# Mutations in a nanobody directed at a KfrB domain

A binder at this site on a bacterial KfrB domain-containing protein must cover exposed nonpolar side chains while accommodating the charges and backbone polar groups among them. Shielding the former from water is generally favorable, whereas burying the latter is costly unless they find partners.

Target sequence: MKQRVLVMNGQRLLQNEQGGQWATSKVDKAGVIKPGIYDIYLAGDADKAKTYAGVIVHADGVSVYQQVGKTLIKHAASDFAKVPGTGIDTSVSYEDGQAHSSSASVKQGRKLSR

Starting nanobody (VHH): QVQLVETGGGLVQPGGSLRLSCTASGFTVGRDYMYWVRQAPGKGLEWLSEIKASGSKKSYADSVKGRFTISRDNAKNTLYLQMNSLQPDDTAVYFCAKADGRGGGEISEFEYWGQGTQVTVSS

Co-folded model of the target and the binder:
Amino acid sequence: MKQRVLVMNGQRLLQNEQGGQWATSKVDKAGVIKPGIYDIYLAGDADKAKTYAGVIVHADGVSVYQQVGKTLIKHAASDFAKVPGTGIDTSVSYEDGQAHSSSASVKQGRKLSR
Amino acid sequence: QVQLVETGGGLVQPGGSLRLSCTASGFTVGRDYMYWVRQAPGKGLEWLSEIKASGSKKSYADSVKGRFTISRDNAKNTLYLQMNSLQPDDTAVYFCAKADGRGGGEISEFEYWGQGTQVTVSS
């Protein structure tokens, strides 16, 4: 089953593909996700050696999907003590296989990289 | 400078038909997916239909499948939604949108959506 997120008019639509057709299963607020179509079924697995910054476009009990630039990164929800919120600009890093998230409202700094 | 304008809405009796138009200016619609969505009073946004730039692939929400048909006329830079067998639950403001080039990326940003056109289905 393929999933995507469609964002329009400040709303986030979670969609599933069945029988060649898309169906909307949930509608909620978009937060800071820009309008568009996010093909989260194409997301690549996170490299735990990296730090990722970007907006969480979808999160559930299995996976957390993050926009990083023009790509989608999939994190395992089980790696978080608390799954980060959808529609929030978030920094995700790993320590000993555990994911740590914080609001990406920071940062000006020479050491900040994205 | 890119603009989408929806027209063709109005008042119609149950069982009636309308054809909505979405005229694009400032770009060519040839490579973009185009979409129809609607919002009924007091309700969330509902995705209705999409059409691939080539016109070869169309998708519909279950709520409108078999009643609504999306189409396009590239020479007029215009997207259409033919709506048949209209019912009071179809009352809404209807919007069109385009995605900024779906050229093989995981993310296709919506660049524009129109102001909407009101459809009212009432006896």

All structures and mutational effects described here come from computation, not experiment. Numbering is sequential along each chain and follows no antibody scheme. Each mutant is built from and compared with the current lead, initially the starting nanobody.

## S108A

Binder Ser108, in CDR3, forms a backbone-to-backbone hydrogen bond with target Ile37. S108A is flagged as having little or no effect on predicted affinity, and the starting design remains the lead. Ala108 keeps the same bond, which suggests that the serine hydroxyl is dispensable.

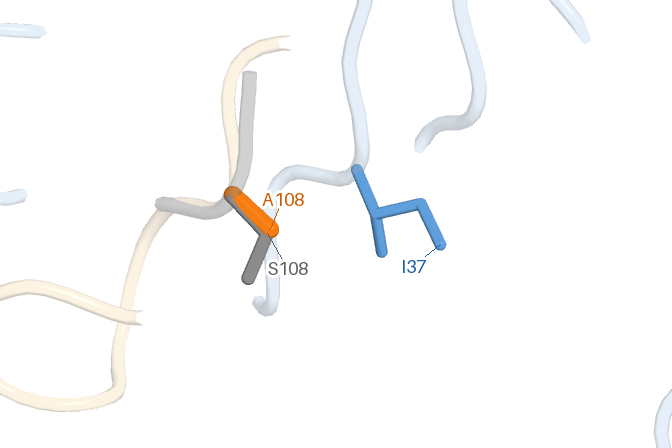
S108A beside target Ile37, with the old side chain in gray, the new one in orange and the target in blue. In every panel, a dashed line is a polar contact in that particular model; only those that persist from model to model count as bonds in the text.

## Y35A, S108G and F110W

Binder Tyr35, in CDR1, and Ser108 both contact target Ile37. Binder Phe110 lies against target Leu6, Met8, Pro35, Gly36 and Ile37, pairing its backbone with that of Pro35. Once these mutations are made, binding is expected to fall sharply, and the lead stands.

The mutant cannot be placed reliably on the target. A lost tyrosine ring, a more flexible backbone or an oversized indole could each contribute.

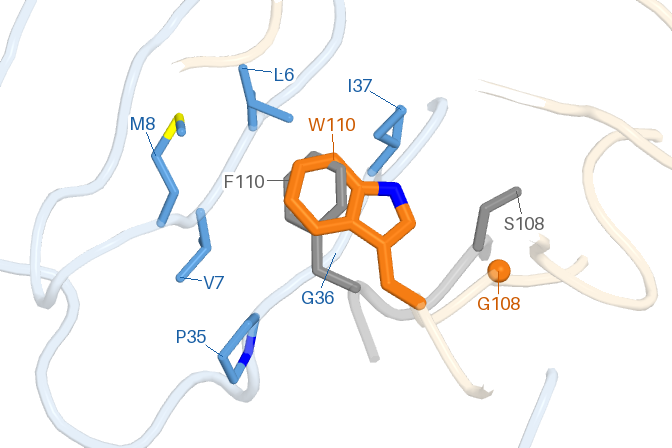
F110W and S108G, with target Leu6, Met8, Pro35 and Ile37.

## I107M, S108L and F110V

Binder Ile107 sits among target Tyr38, Gln67, Lys70 and Leu72, while binder Ser108 and Phe110 engage the stretch around target Ile37. Following these mutations, the complex shows severely impaired predicted binding, and none is kept.

No dependable binding geometry emerges. Reshaping two nonpolar contacts at once may spoil the fit, although no single mutation can be blamed.

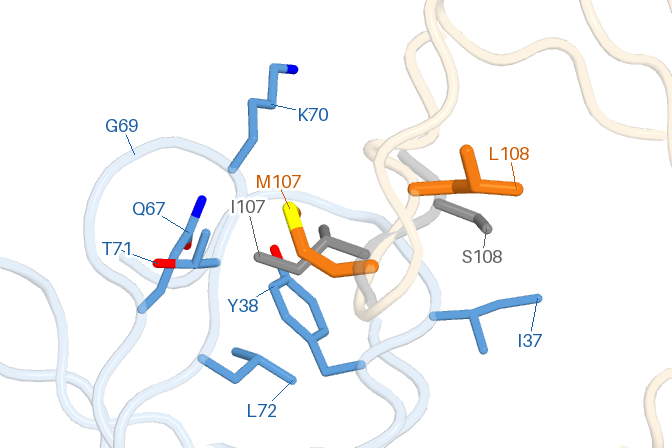
I107M and S108L, with target Ile37, Tyr38, Gln67, Lys70 and Leu72.

## A97L

Binder Ala97, at the base of CDR3, only grazes target Met8. A97L is flagged for a predicted affinity gain, and this mutant becomes the current lead.

Leu97 rests against Met8, plausibly covering more of its nonpolar side chain. In CDR2, binder Lys57 gains a salt bridge to target Glu17, and binder Ser59 gains packing against target Gln21, so part of the benefit may be indirect.

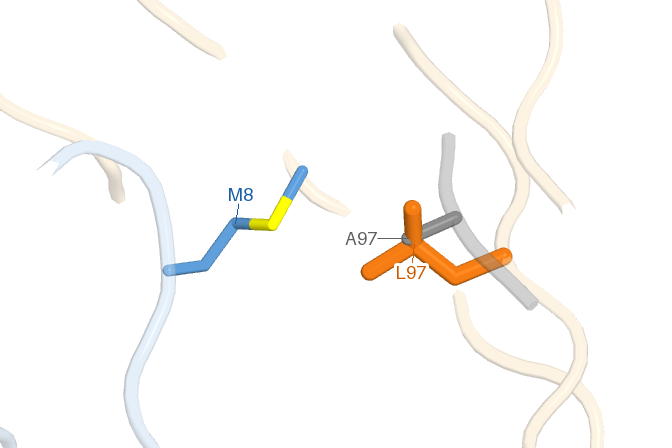
A97L, with target Met8.

## E106L, S108L and E109F

Binder Glu106 pairs its backbone with target Asp39, contacts target Thr71 and Leu72, and hydrogen-bonds to the Leu72 backbone. Binder Ser108 bonds to target Ile37, and binder Glu109 forms a salt bridge with target Lys70. With all three replaced, binding is expected to decrease, and the lead is retained.

The backbone pairings survive, Leu106 contacts target Leu42 and Leu72, and Phe109 meets target Lys34. However, the Leu72 hydrogen bond and the salt bridges of binder residues 57 and 109 disappear. The added nonpolar surface apparently fails to repay these losses.

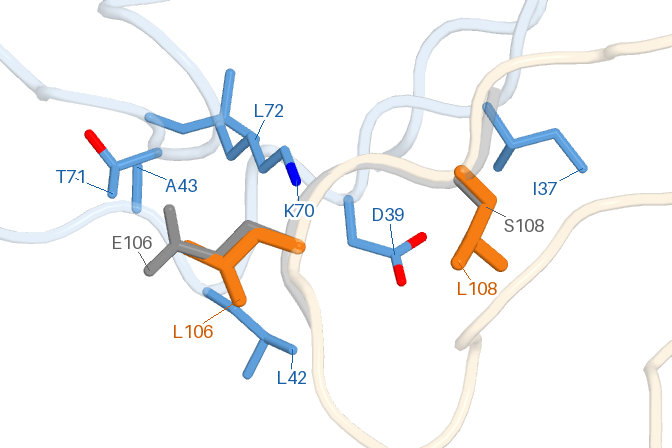
E106L and S108L, with target Ile37, Asp39, Leu42 and Leu72.

## I107D

In the current lead, binder Ile107 is surrounded by target Tyr38, Gln67, Lys70, Thr71 and Leu72. Following I107D, modelled binding is greatly impaired, and the mutation is discarded.

Asp107 retains only a marginal contact with Lys70. Neighboring binder Glu106 loses its backbone bond to target Asp39, and the CDR2 contacts gained with A97L also go. Despite the nearby lysine, this pocket probably cannot compensate a carboxylate for the loss of its surrounding water.

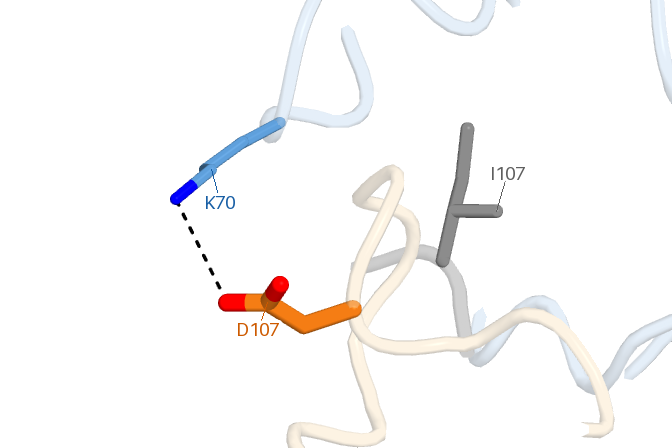
I107D, with target Lys70 and the old binder laid onto the new pose.

## E50A, E106D and E109R

Binder Glu50, in CDR2, and Glu109 form salt bridges with target Arg4 and Lys70, respectively, while binder Glu106 bonds to target Asp39 and Leu72. This combination is flagged for a large predicted affinity loss and is not kept.

The mutant's position on the target is uncertain. Removing both salt-bridging acids, shortening residue 106 and placing arginine near a target lysine are all plausible causes.

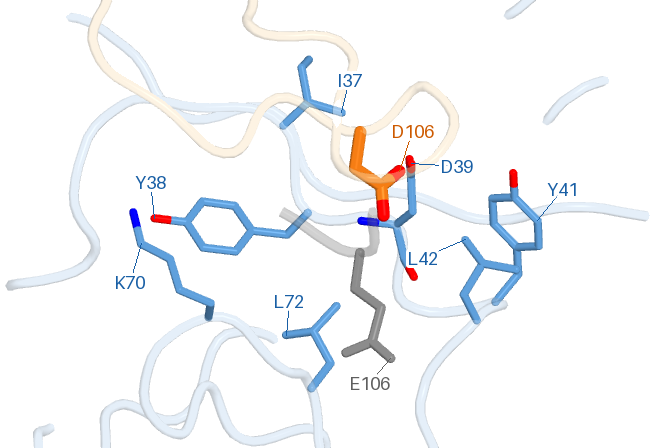
E106D, laid onto the earlier design's pose, with target Asp39, Leu42, Lys70 and Leu72.

## S59Y, S108W and E109D

Binder Ser59 hydrogen-bonds to target Gln21 and the backbone of target Trp22. Binder Ser108 and Glu109 engage target Ile37 and Lys70, respectively. Once these mutations are introduced, binding is expected to drop far below that of the current lead, which stays in place.

Tyr59 trades the hydrogen bonds for contact with target Gly20 and Trp22, and Trp108 adds packing against Ile37. The shorter Asp109 makes no salt bridge. Lost polar interactions may again outweigh new packing.

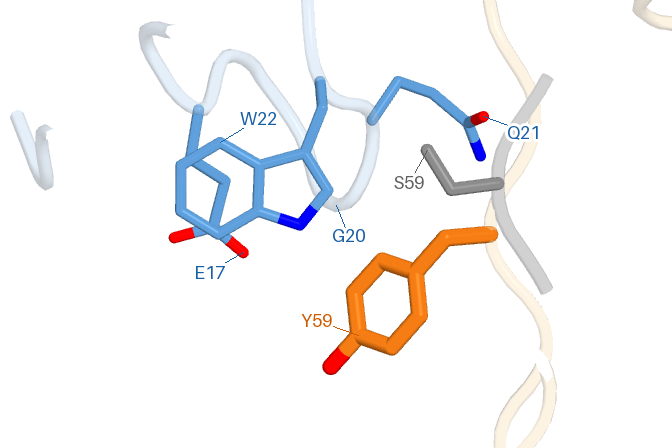
S59Y, with target Glu17, Gly20, Gln21 and Trp22.

## S54G, G105S and E106Q

Binder Ser54 has no persistent target contact, binder Gly105 skims target Asp39 and Leu42, and binder Glu106 bonds to target Asp39 and Leu72. Following these mutations, the complex shows weaker predicted binding, and the lead is unchanged.

Gly54 and Ser105 behave like their predecessors, and Gln106 adds a hydrogen bond to the backbone of target Leu42. Elsewhere, binder Trp47 and Lys57 lose contact with target Trp22 and Glu17, respectively. The contacts at the mutated positions do not explain the decline.

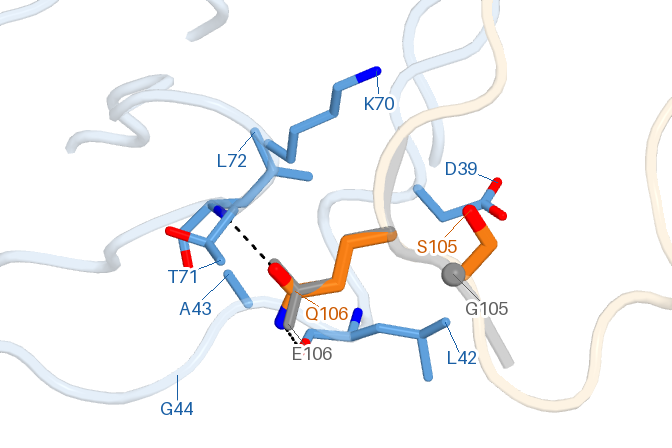
E106Q and G105S, with target Asp39, Leu42, Thr71 and Leu72.

## I107V

Binder Ile107 occupies the pocket bounded by target Tyr38, Gln67 and Lys70 to Leu72. I107V is flagged for a predicted affinity loss, and the lead is retained.

Val107 gains a backbone bond to Lys70 but no longer reaches target Thr71, and binder Lys57 loses its salt bridge. With one carbon fewer, valine may fill the pocket less completely in this setting.

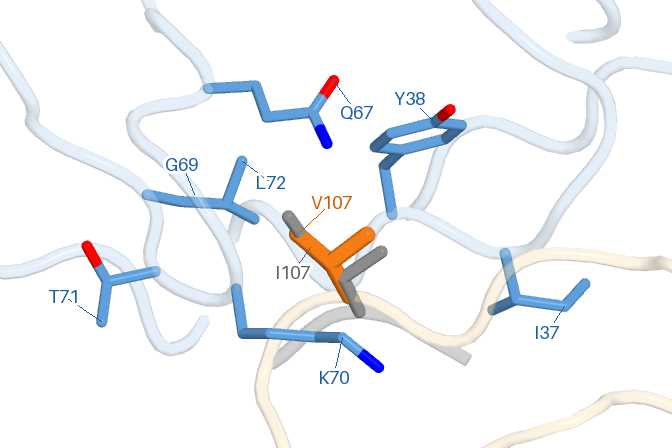
I107V, with target Tyr38, Gln67, Lys70, Thr71 and Leu72.

## E106Q, I107V and S108A

Binder Glu106, Ile107 and Ser108 together contact target Ile37 to Asp39, Gln67, and Lys70 to Leu72. With the three mutations combined, binding is expected to increase, and all are carried into a new lead.

Gln106 and Val107 both form backbone bonds with Lys70, as does binder Asp100. Gln106 also lies against target Leu42, Val107 reaches target Thr71, and Ala108 keeps the Ile37 bond. Since I107V alone is predicted to be unfavorable and S108A neutral, the gain may reflect how the segment settles as a unit.

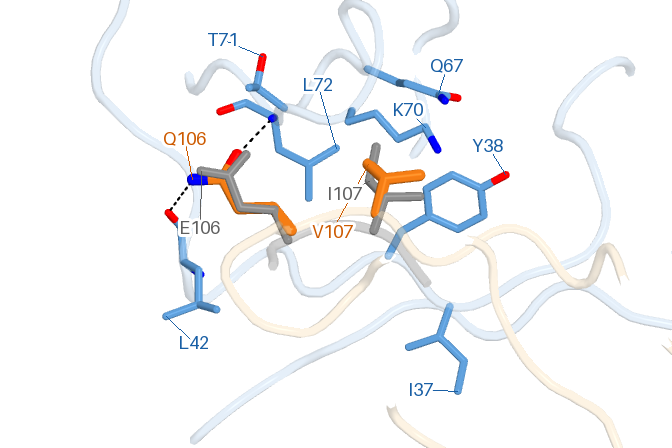
E106Q and I107V, with target Tyr38, Leu42, Lys70, Thr71 and Leu72.

## K57S, K58A and L97A

Binder Lys57 forms a salt bridge with target Glu17 but also lies near the like charge of target Lys2. Binder Lys58 brushes target Gly20 and Gln21, and binder Leu97 no longer makes a stable contact. Following these mutations, predicted binding is strongly impaired, and the lead stands.

None of the new residues engages the target consistently, and binder Gln106 loses its backbone bond to target Lys70. Loss of the Lys57 interaction is a reasonable explanation, but this mutant does not isolate it.

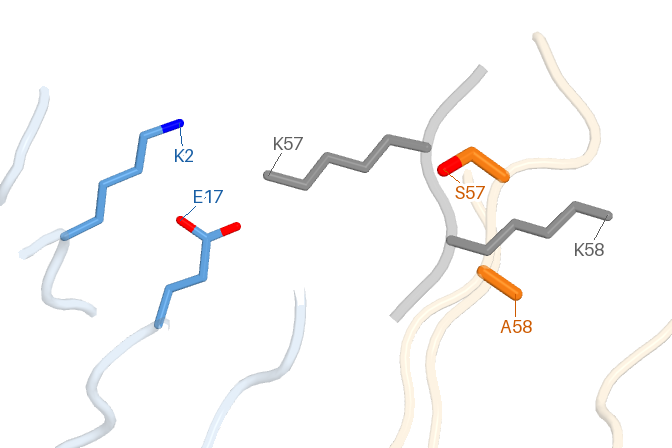
K57S and K58A, with target Lys2 and Glu17.

## V29F, K58A and G105S

Binder Val29, in CDR1, and Gly105 lack lasting target contacts in the current lead, and binder Lys58 only skims target Gly20 and Gln21. The set is flagged for a predicted affinity gain and is carried forward.

Phe29 stays off the interface, Ala58 keeps the same faint contacts, and Ser105 lightly touches target Asp39 and Lys70. These contacts do not account for the improvement.

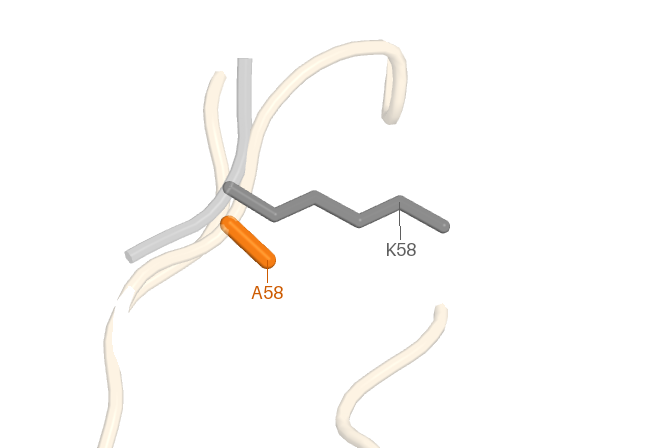
K58A, with no target residue close enough to be drawn.

## E50D, A58T and F110I

Binder Glu50 pairs with target Arg4, and binder Ala58 grazes target Gly20 and Gln21. Binder Phe110 covers target Leu6, Met8 and Pro35 to Ile37. Once these mutations are made, binding is expected to decrease steeply, so none is adopted.

Asp50 preserves the salt bridge and Thr58 remains peripheral, but Ile110 contacts only target Gly36 and loses the Pro35 backbone bond. The contacts suggest that a branched aliphatic group covers this patch poorly, although the other two mutations may also contribute.

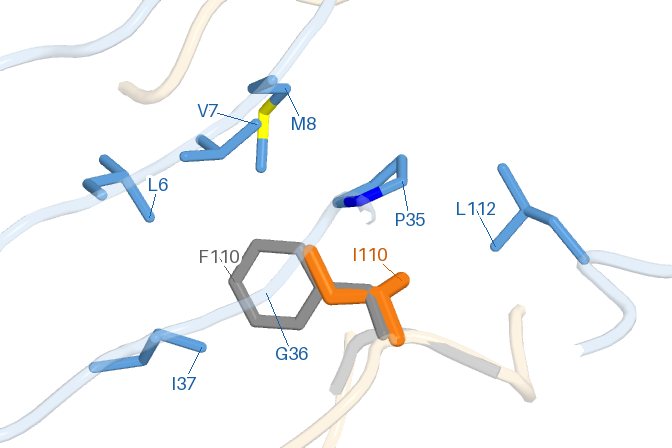
F110I, with target Leu6, Met8, Pro35, Gly36 and Ile37.

## L97A, A99T and R102P

Binder Leu97, Ala99 and Arg102 all belong to CDR3, and none contacts the target persistently. Following these mutations, the complex shows improved predicted binding, and the mutant becomes the current lead.

The new residues also stay off the interface, but CDR2 contacts change. Binder Lys57 exchanges its salt bridge for a hydrogen bond to the backbone of target Gly19 and contact with target Gly20, while binder Ser59 regains its bond to target Trp22. Proline may restrict CDR3 to a suitable shape, though the contacts offer no direct explanation.

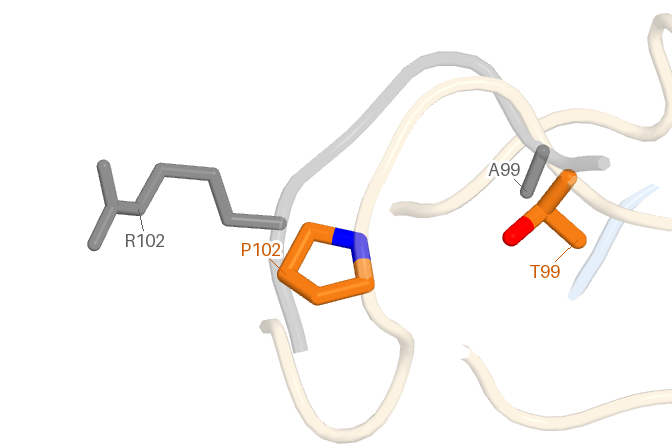
R102P and A99T, with no target residue close enough to be drawn.

## V107H

Binder Val107 nestles among target Tyr38, Gln67, Lys70, Thr71 and Leu72. V107H is flagged for a large predicted affinity loss and is not kept.

His107 hydrogen-bonds to Gln67 but loses Thr71, and binder Glu109 gives up its own bond to Gln67. The larger, polar imidazole probably suits this pocket less well than a compact aliphatic group.

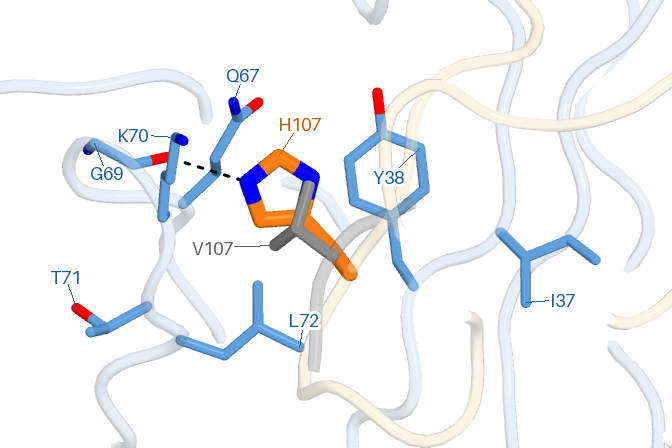
V107H, with target Tyr38, Gln67, Lys70, Thr71 and Leu72.

## Final design and target preferences

The best design overall carries V29F, K58A, A99T, R102P, G105S, E106Q, I107V and S108A, with position 97 back at alanine. Its interface is modelled with confidence, and it is predicted to bind far better than the starting nanobody.

Final sequence: QVQLVETGGGLVQPGGSLRLSCTASGFTFGRDYMYWVRQAPGKGLEWLSEIKASGSKASYADSVKGRFTISRDNAKNTLYLQMNSLQPDDTAVYFCAKTDGPGGSQVAEFEYWGQGTQVTVSS

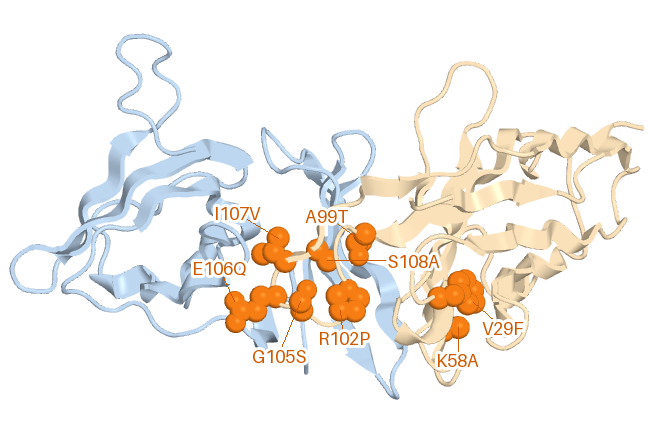
The final complex, with the target in pale blue, the binder in pale orange and side chains that differ from the start as orange spheres.

The predictions favor an interface centered on binder residues 106 to 110, whose backbone pairs with target Asp39, Ile37 and Pro35. Position 107 calls for a branched aliphatic side chain: isoleucine, or valine when flanked by Gln106 and Ala108. Position 106 suits a long polar side chain that reaches the target backbone, and serine or alanine suffices at 108. Phenylalanine is preferred at 110, over the patch around target Met8. Every mutant replacing it fares far worse, although each also carries other mutations.

Around this core, binder Tyr35 and framework residues Val37, Leu45 and Trp47 cover target Ile37, Met8 and Leu6. The favored designs also keep an acid at 50 opposite target Arg4, glutamate at 109, and the polar contacts of binder Lys57 and Ser59.

The predictions argue against aspartate or histidine at 107, and against trading hydrogen bonds and salt bridges for bulk. They also favor judging mutations in combination, including those off the interface, because I107V, K58A and L97A each appear in both improved and impaired mutants.